The target is a bacterial peroxiredoxin.

Target sequence: MTQTSSSVAGAGAAGLRGKKLGVLLATAPASSNFAPVVALLSTALEEGLSVYLYCIDDGVRCAGTAELQALKARGLNLFACAYGAHRRHIAVDETAAFSGLTVVSDLIAGTDTFIAFT

Starting nanobody, numbered sequentially along the chain: QVQLVESGGGLAKPGGSLRLSCVATGTISSDYAMGWYRQAPGKDRELVAEIKSDGSTNYADSVKGRFTISRDDAKNAVYLQMSDLKSEDTAVYYCNIKQKEKLFDESYPISYWGQGTRVTVSS

Modelled complex:
């Protein structure tokens, strides 16, 4: 009997487990960025990565979406900009961890891969 | 991250009492502040009461002498005992936790909010 890897094209699952992915999302749910970000985060969670999303600017509106809340229930670390919410007259709520911009610099420095969607 | 679950809201008559509870779950630091904010229709959200890890408290002037905040560190919980309720106390009450979190190298302030529990005081 021959052992074969079932890993699909791209990065091997064992090589990614425990890695950290950081994502910055600056655009609203209606933007063409939203679906790709959701798919990326979902796949990263399935592959066993530690996944961090920071919603900034218009991206703050994404935090309460059903898509991101479902990912949060699966282990997504979801942050939103308190200043961005205030400027947009969005009440801070239970959908995210609200913070300032120092979290972004920590995510850039501390994750293995960091991707911004602006 | 942290989740907050409020309970204890409801209907009360003027002069009555209610006790709000909020339990924090998730990654909770040993040095956190928890408290209650409220928002009445058409008004801005305002601090009601806050209790820090050292036990010190801060109350809005409008509730001093009527409301008492307390904490139970074993349960990561905060309670708001509301007495001598007035119609002006009608609002949605939101639990809040403020703590410093270390993700990688640095600690930074993070705030979490509950969904809110409604308190209605009517004659």

All structures and effects on binding here are computed predictions, plausible but unmeasured.

## Trial 1: positions 104 and 109

With F104→Y and P109→L in the binder's CDR3 loop, the design comes out behind the starting nanobody in the prediction. F104 nestles among target K20, Y52, D106, L107, G110 and T111, while P109 only grazes target F98 and S99. The mutant cannot be placed reliably. Burying a hydroxyl may be costly, or the loop may need proline's rigidity; this pair does not separate the two.

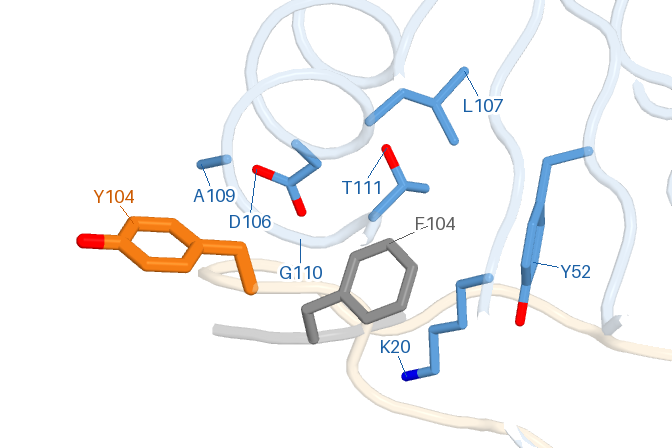
F104→Y near target K20, Y52, D106 and L107, with the old side chain gray, the new one orange and target residues blue. In every panel, a dashed line is a polar contact in that particular model; some don't hold up in repeat predictions, and the text doesn't count them.

## Trial 2: position 104

F104→D alone greatly reduces predicted binding, and no dependable binding mode remains. Aspartate replaces a large hydrophobic ring with a short, charged group. It probably fills the pocket by target Y52 and L107 poorly and may repel target D106.

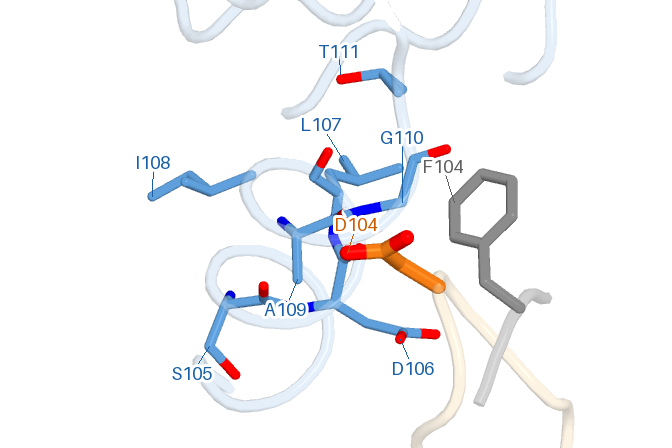
F104→D, laid onto the earlier design's pose, beside target D106, L107, G110 and T111.

## Trial 3: positions 104 and 111

The modelled interaction gets much weaker with F104→R and S111→L. Binder S111 makes a backbone-to-backbone hydrogen bond with target F98, which leucine could in principle keep. That makes the charge in F104's pocket the likelier problem, although the mutant's placement is too uncertain to check.

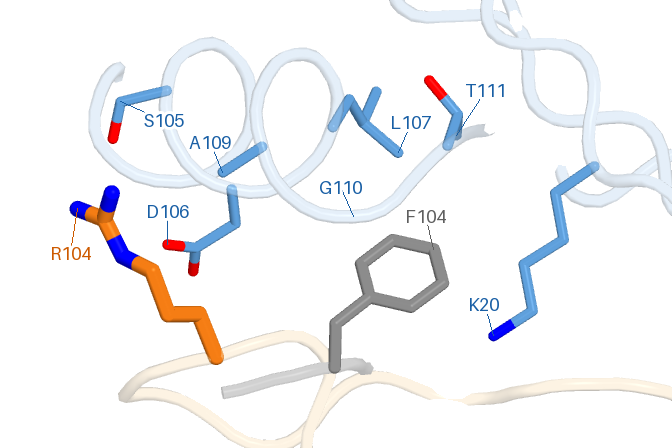
F104→R near target K20, D106, L107 and T111.

## Trial 4: positions 103 and 110

L103→Y with I110→V comes out far behind in the prediction, without a trustworthy complex. Both original residues lie against target F79, and I110 also meets target A97. Tyrosine may be too bulky for this hydrophobic patch, valine may cover too little of it, or both.

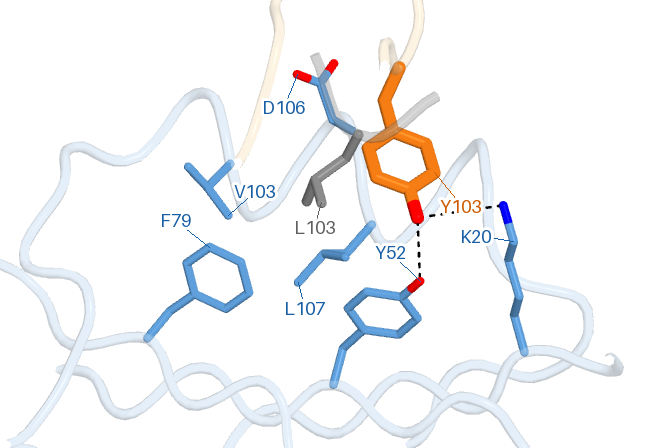
L103→Y near target Y52, F79, V103 and L107.

## Trial 5: positions 108 and 109

Predicted binding is sharply reduced by Y108→F and P109→T. Binder Y108 rests on target V103 and D106, whereas the mutant has no reliable contacts to compare. Phenylalanine removes a polar group from a ring next to an acid, and threonine may loosen the loop. Either could contribute.

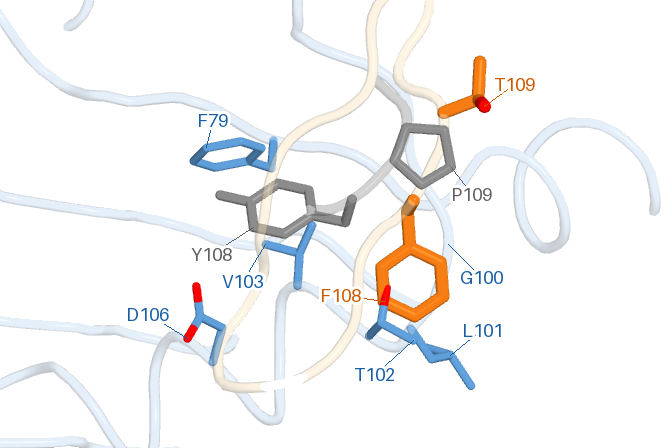
Y108→F and P109→T, laid onto the earlier design's pose, near target T102, V103 and D106.

## Trial 6: positions 104 and 112

Combining F104→R with Y112→W makes the modelled interaction much weaker and leaves the binder's placement unresolved. Tryptophan enlarges a ring that lies against target A97, but its own effect is unknown. Arginine at 104 now fares badly with two different partners, suggesting that the pocket disfavors positive as well as negative charge.

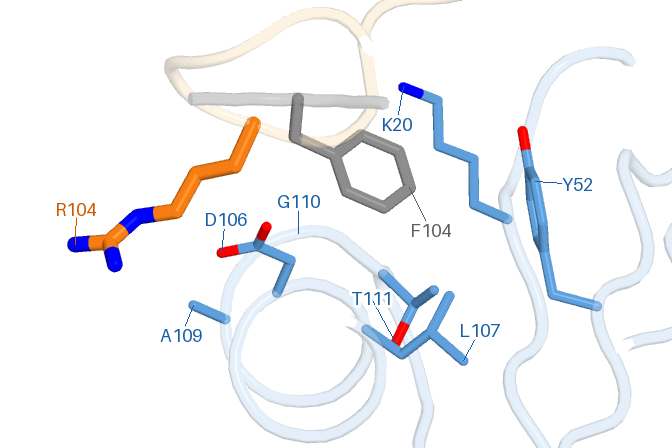
F104→R among target K20, Y52, D106 and L107.

## Trial 7: positions 104 and 110

F104→D plus I110→S comes out behind in the prediction. The nanobody docks differently: D104 has no consistent target partner, and S110 trades isoleucine's contacts with target F79 and A97 for a light brush with target A82, V92 and F98. Losing two hydrophobic anchors plausibly releases the original arrangement. The contacts do not explain why the setback is smaller than with F104→D alone.

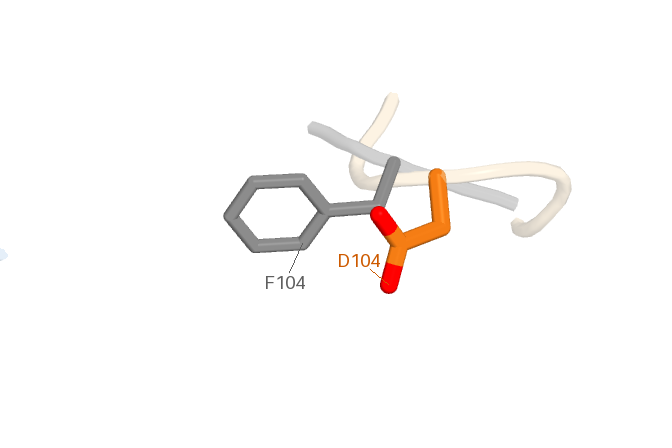
F104→D, with the old binder laid onto the new pose and no target residue close enough to draw.

## Trial 8: position 110

I110→Y greatly reduces predicted binding. Isoleucine fits against target F79 and A97, while the tyrosine mutant finds no convincing fit. The site probably suits a compact aliphatic group better than a long ring with a polar tip.

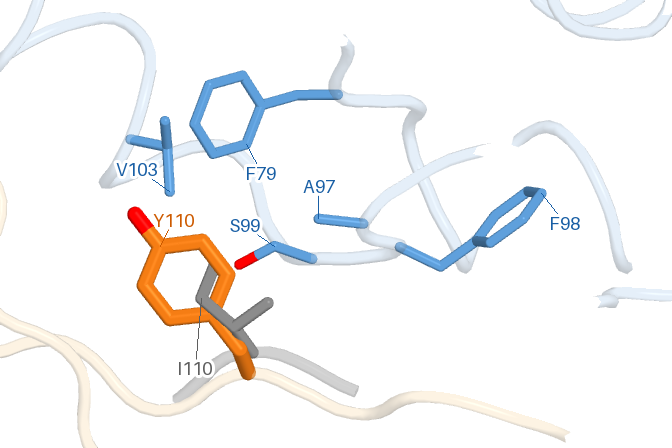
I110→Y near target F79, A97, F98 and V103.

## Trial 9: position 103

With L103→I, predicted binding is improved. Isoleucine keeps leucine's contact with target F79 and adds one with target V103. Moving the branch point seems to fit the same hydrophobic volume more closely to the surface. This mutant replaces the starting nanobody as the running best.

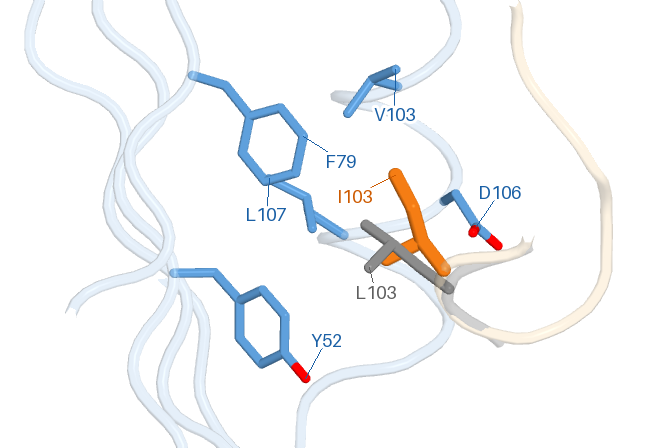
L103→I near target Y52, F79 and V103.

## Trial 10: positions 106 and 112

E106→H with Y112→I comes out far behind the running best in the prediction. Binder E106 only skims target D106, and Y112 covers target A97. Removing an acid near another acid looks harmless, so the lost ring may matter more, but the new complex is too uncertain to tell.

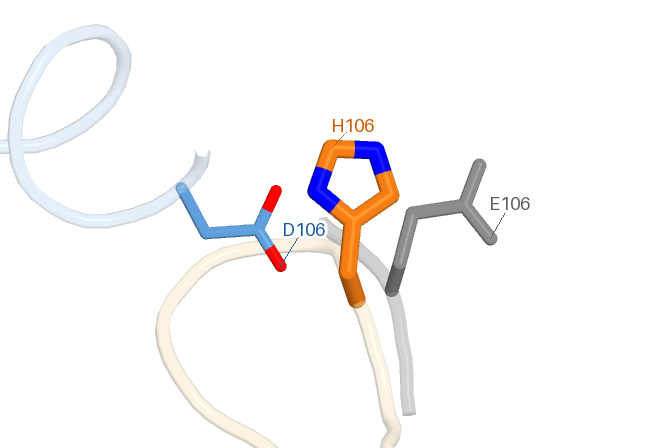
Binder E106→H beside target D106.

## Trial 11: positions 106 and 110

After E106→F and I110→A, the modelled interaction gets much weaker, with no reliable docking. Alanine removes most of the side chain that meets target F79 and A97. That is a plausible cause, though the new ring at binder position 106 may share the blame.

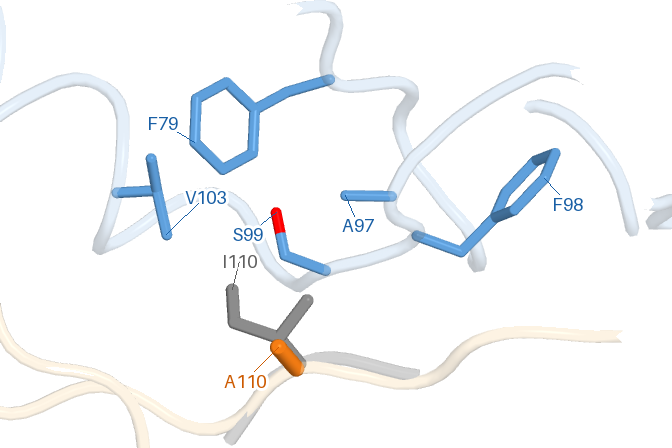
I110→A, laid onto the earlier design's pose, near target F79 and A97.

## Trial 12: positions 105 and 111

D105→R with S111→E comes out far ahead in the prediction. Binder D105 has only a marginal contact with target D106, whereas R105 forms a backbone hydrogen bond to it and leans on target A109. Reversing the charge may also relieve repulsion. Binder E111 keeps the backbone bond with target F98 and now packs against that residue too. Either mutation could drive the gain, and both join I103 in the running best.

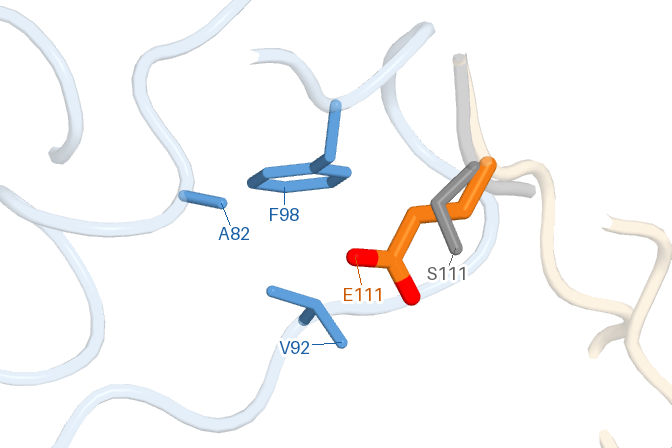
S111→E near target A82, V92 and F98.

## Trial 13: positions 104 and 108

The modelled interaction gets stronger with F104→M and Y108→H. Methionine, flexible and nonpolar, retains phenylalanine's pocket contacts and its backbone bond to target D106. Histidine lies against target T102, V103 and D106, as tyrosine does in the running best, and adds hydrogen bonds to T102 and D106. Binder E106 also gains a backbone bond to target D106. The new bonds are a plausible explanation, but neither mutation is tested alone. Both are carried forward.

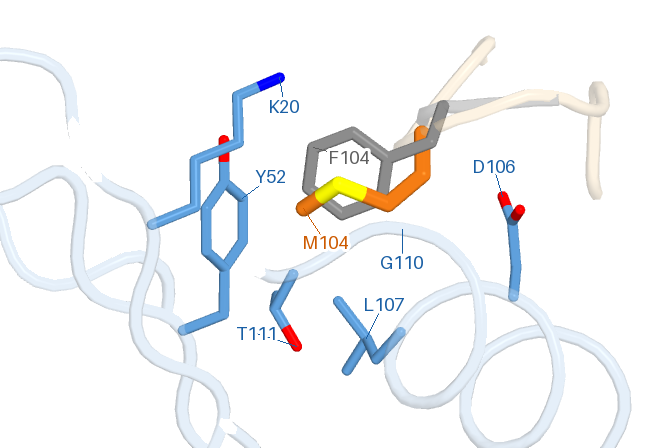
F104→M among target K20, Y52, D106, L107, G110 and T111.

## Trial 14: position 104

M104→W reduces predicted binding. Tryptophan touches the same pocket residues and keeps its own backbone bond to target D106, but the one from binder E106 disappears. The bulky indole may fit only by nudging the neighboring loop out of position.

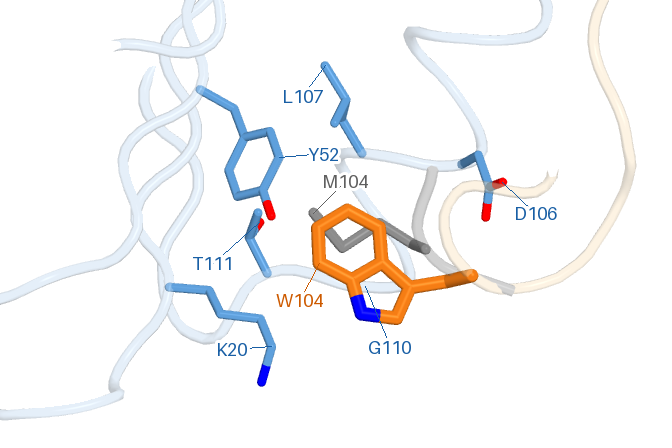
M104→W among target K20, Y52, D106 and L107.

## Trial 15: positions 111 and 112

Together, E111→R and Y112→S put the design far behind in the prediction. R111 holds the backbone bond with target F98 but loses the packing, and S112 hardly reaches target A97. A new contact between binder W113 and target F98 does not compensate. Thinner coverage of this target strand is a likely cause, though each mutation's share is unknown.

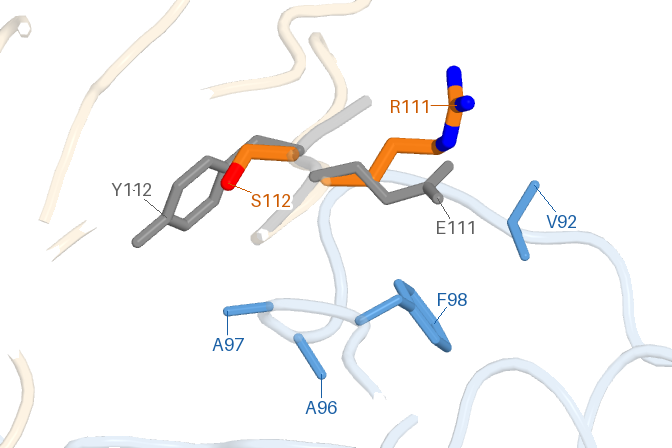
E111→R and Y112→S near target V92, A96, A97 and F98.

## Trial 16: positions 108 and 111

Restoring two starting residues, H108→Y and E111→S, greatly reduces predicted binding. Tyrosine keeps the same neighbors but loses the hydrogen bonds to target T102 and D106, and serine keeps only the backbone bond with target F98. Binder E106 loses its bond to target D106, while binder Q115 gains one to target E94. The result suggests that H108, E111 or both matter.

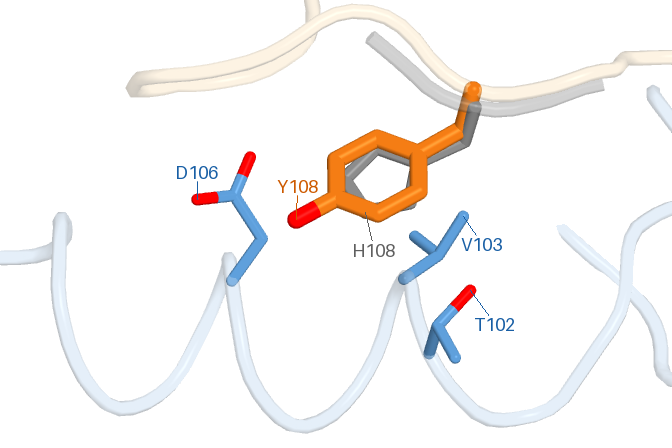
H108→Y beside target T102, V103 and D106.

## Trial 17: position 112

The modelled interaction gets weaker with Y112→M. Methionine keeps the contact with target A97 and also reaches target A96, but binder E111 no longer packs against target F98. The tyrosine ring may help position its neighbor, a role that the extra contact does not replace.

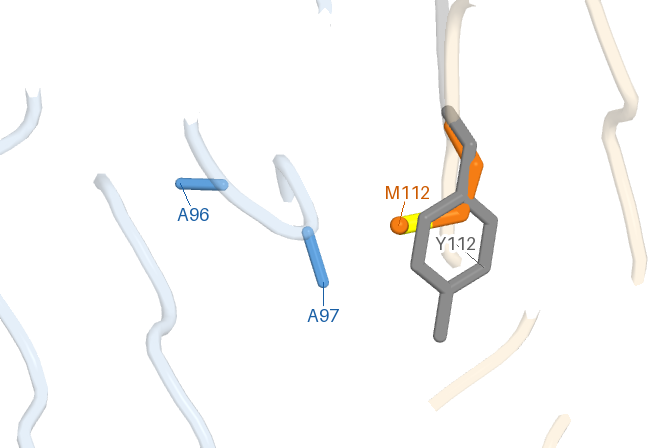
Y112→M beside target A96 and A97.

## Final design

The overall best comes from trial 13 and is far ahead of the start, with a confidently predicted interface. It carries L103→I, F104→M, D105→R, Y108→H and S111→E.

Final sequence: QVQLVESGGGLAKPGGSLRLSCVATGTISSDYAMGWYRQAPGKDRELVAEIKSDGSTNYADSVKGRFTISRDDAKNAVYLQMSDLKSEDTAVYYCNIKQKEKIMRESHPIEYWGQGTRVTVSS

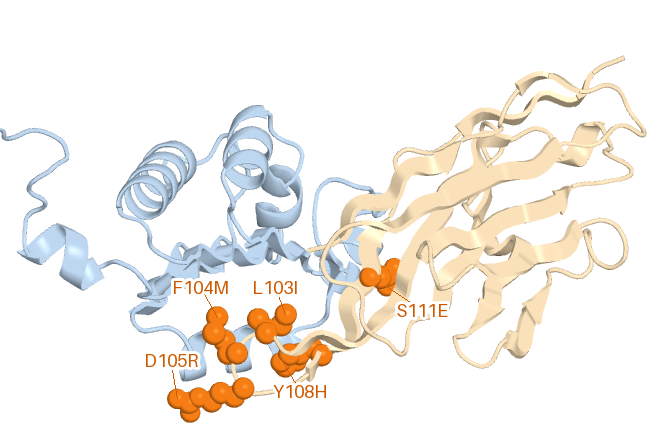
The whole final complex, with the target pale blue, the binder pale orange and side chains that differ from the start as orange spheres.

## What the target wants

The predictions favor an interface carried by CDR3 and anchored by medium-sized hydrophobic side chains. Isoleucines at binder positions 103 and 110 cover target F79, reaching target V103 and A97 respectively. Methionine or phenylalanine at 104 fills the pocket by target Y52 and L107.

Around these anchors, the favored designs supply polar partners. Binder H108 hydrogen-bonds to target T102 and D106, the backbone of binder residues 104 to 106 engages target D106, and binder R105 bonds to the backbone of target A109. Binder E111 and Y112 lie along target F98 and A97. The framework residues Q1, R45, W113 and Q115 add contacts with target N77, L78 and V92 to E94, though their alternatives are untested.

The predictions argue against charge or extra bulk at binder position 104, tyrosine at 110, and replacing Y112. Smaller residues at 110, tyrosine at 103, and substitutions of E106 or P109 also look risky, but that evidence comes only from paired mutations.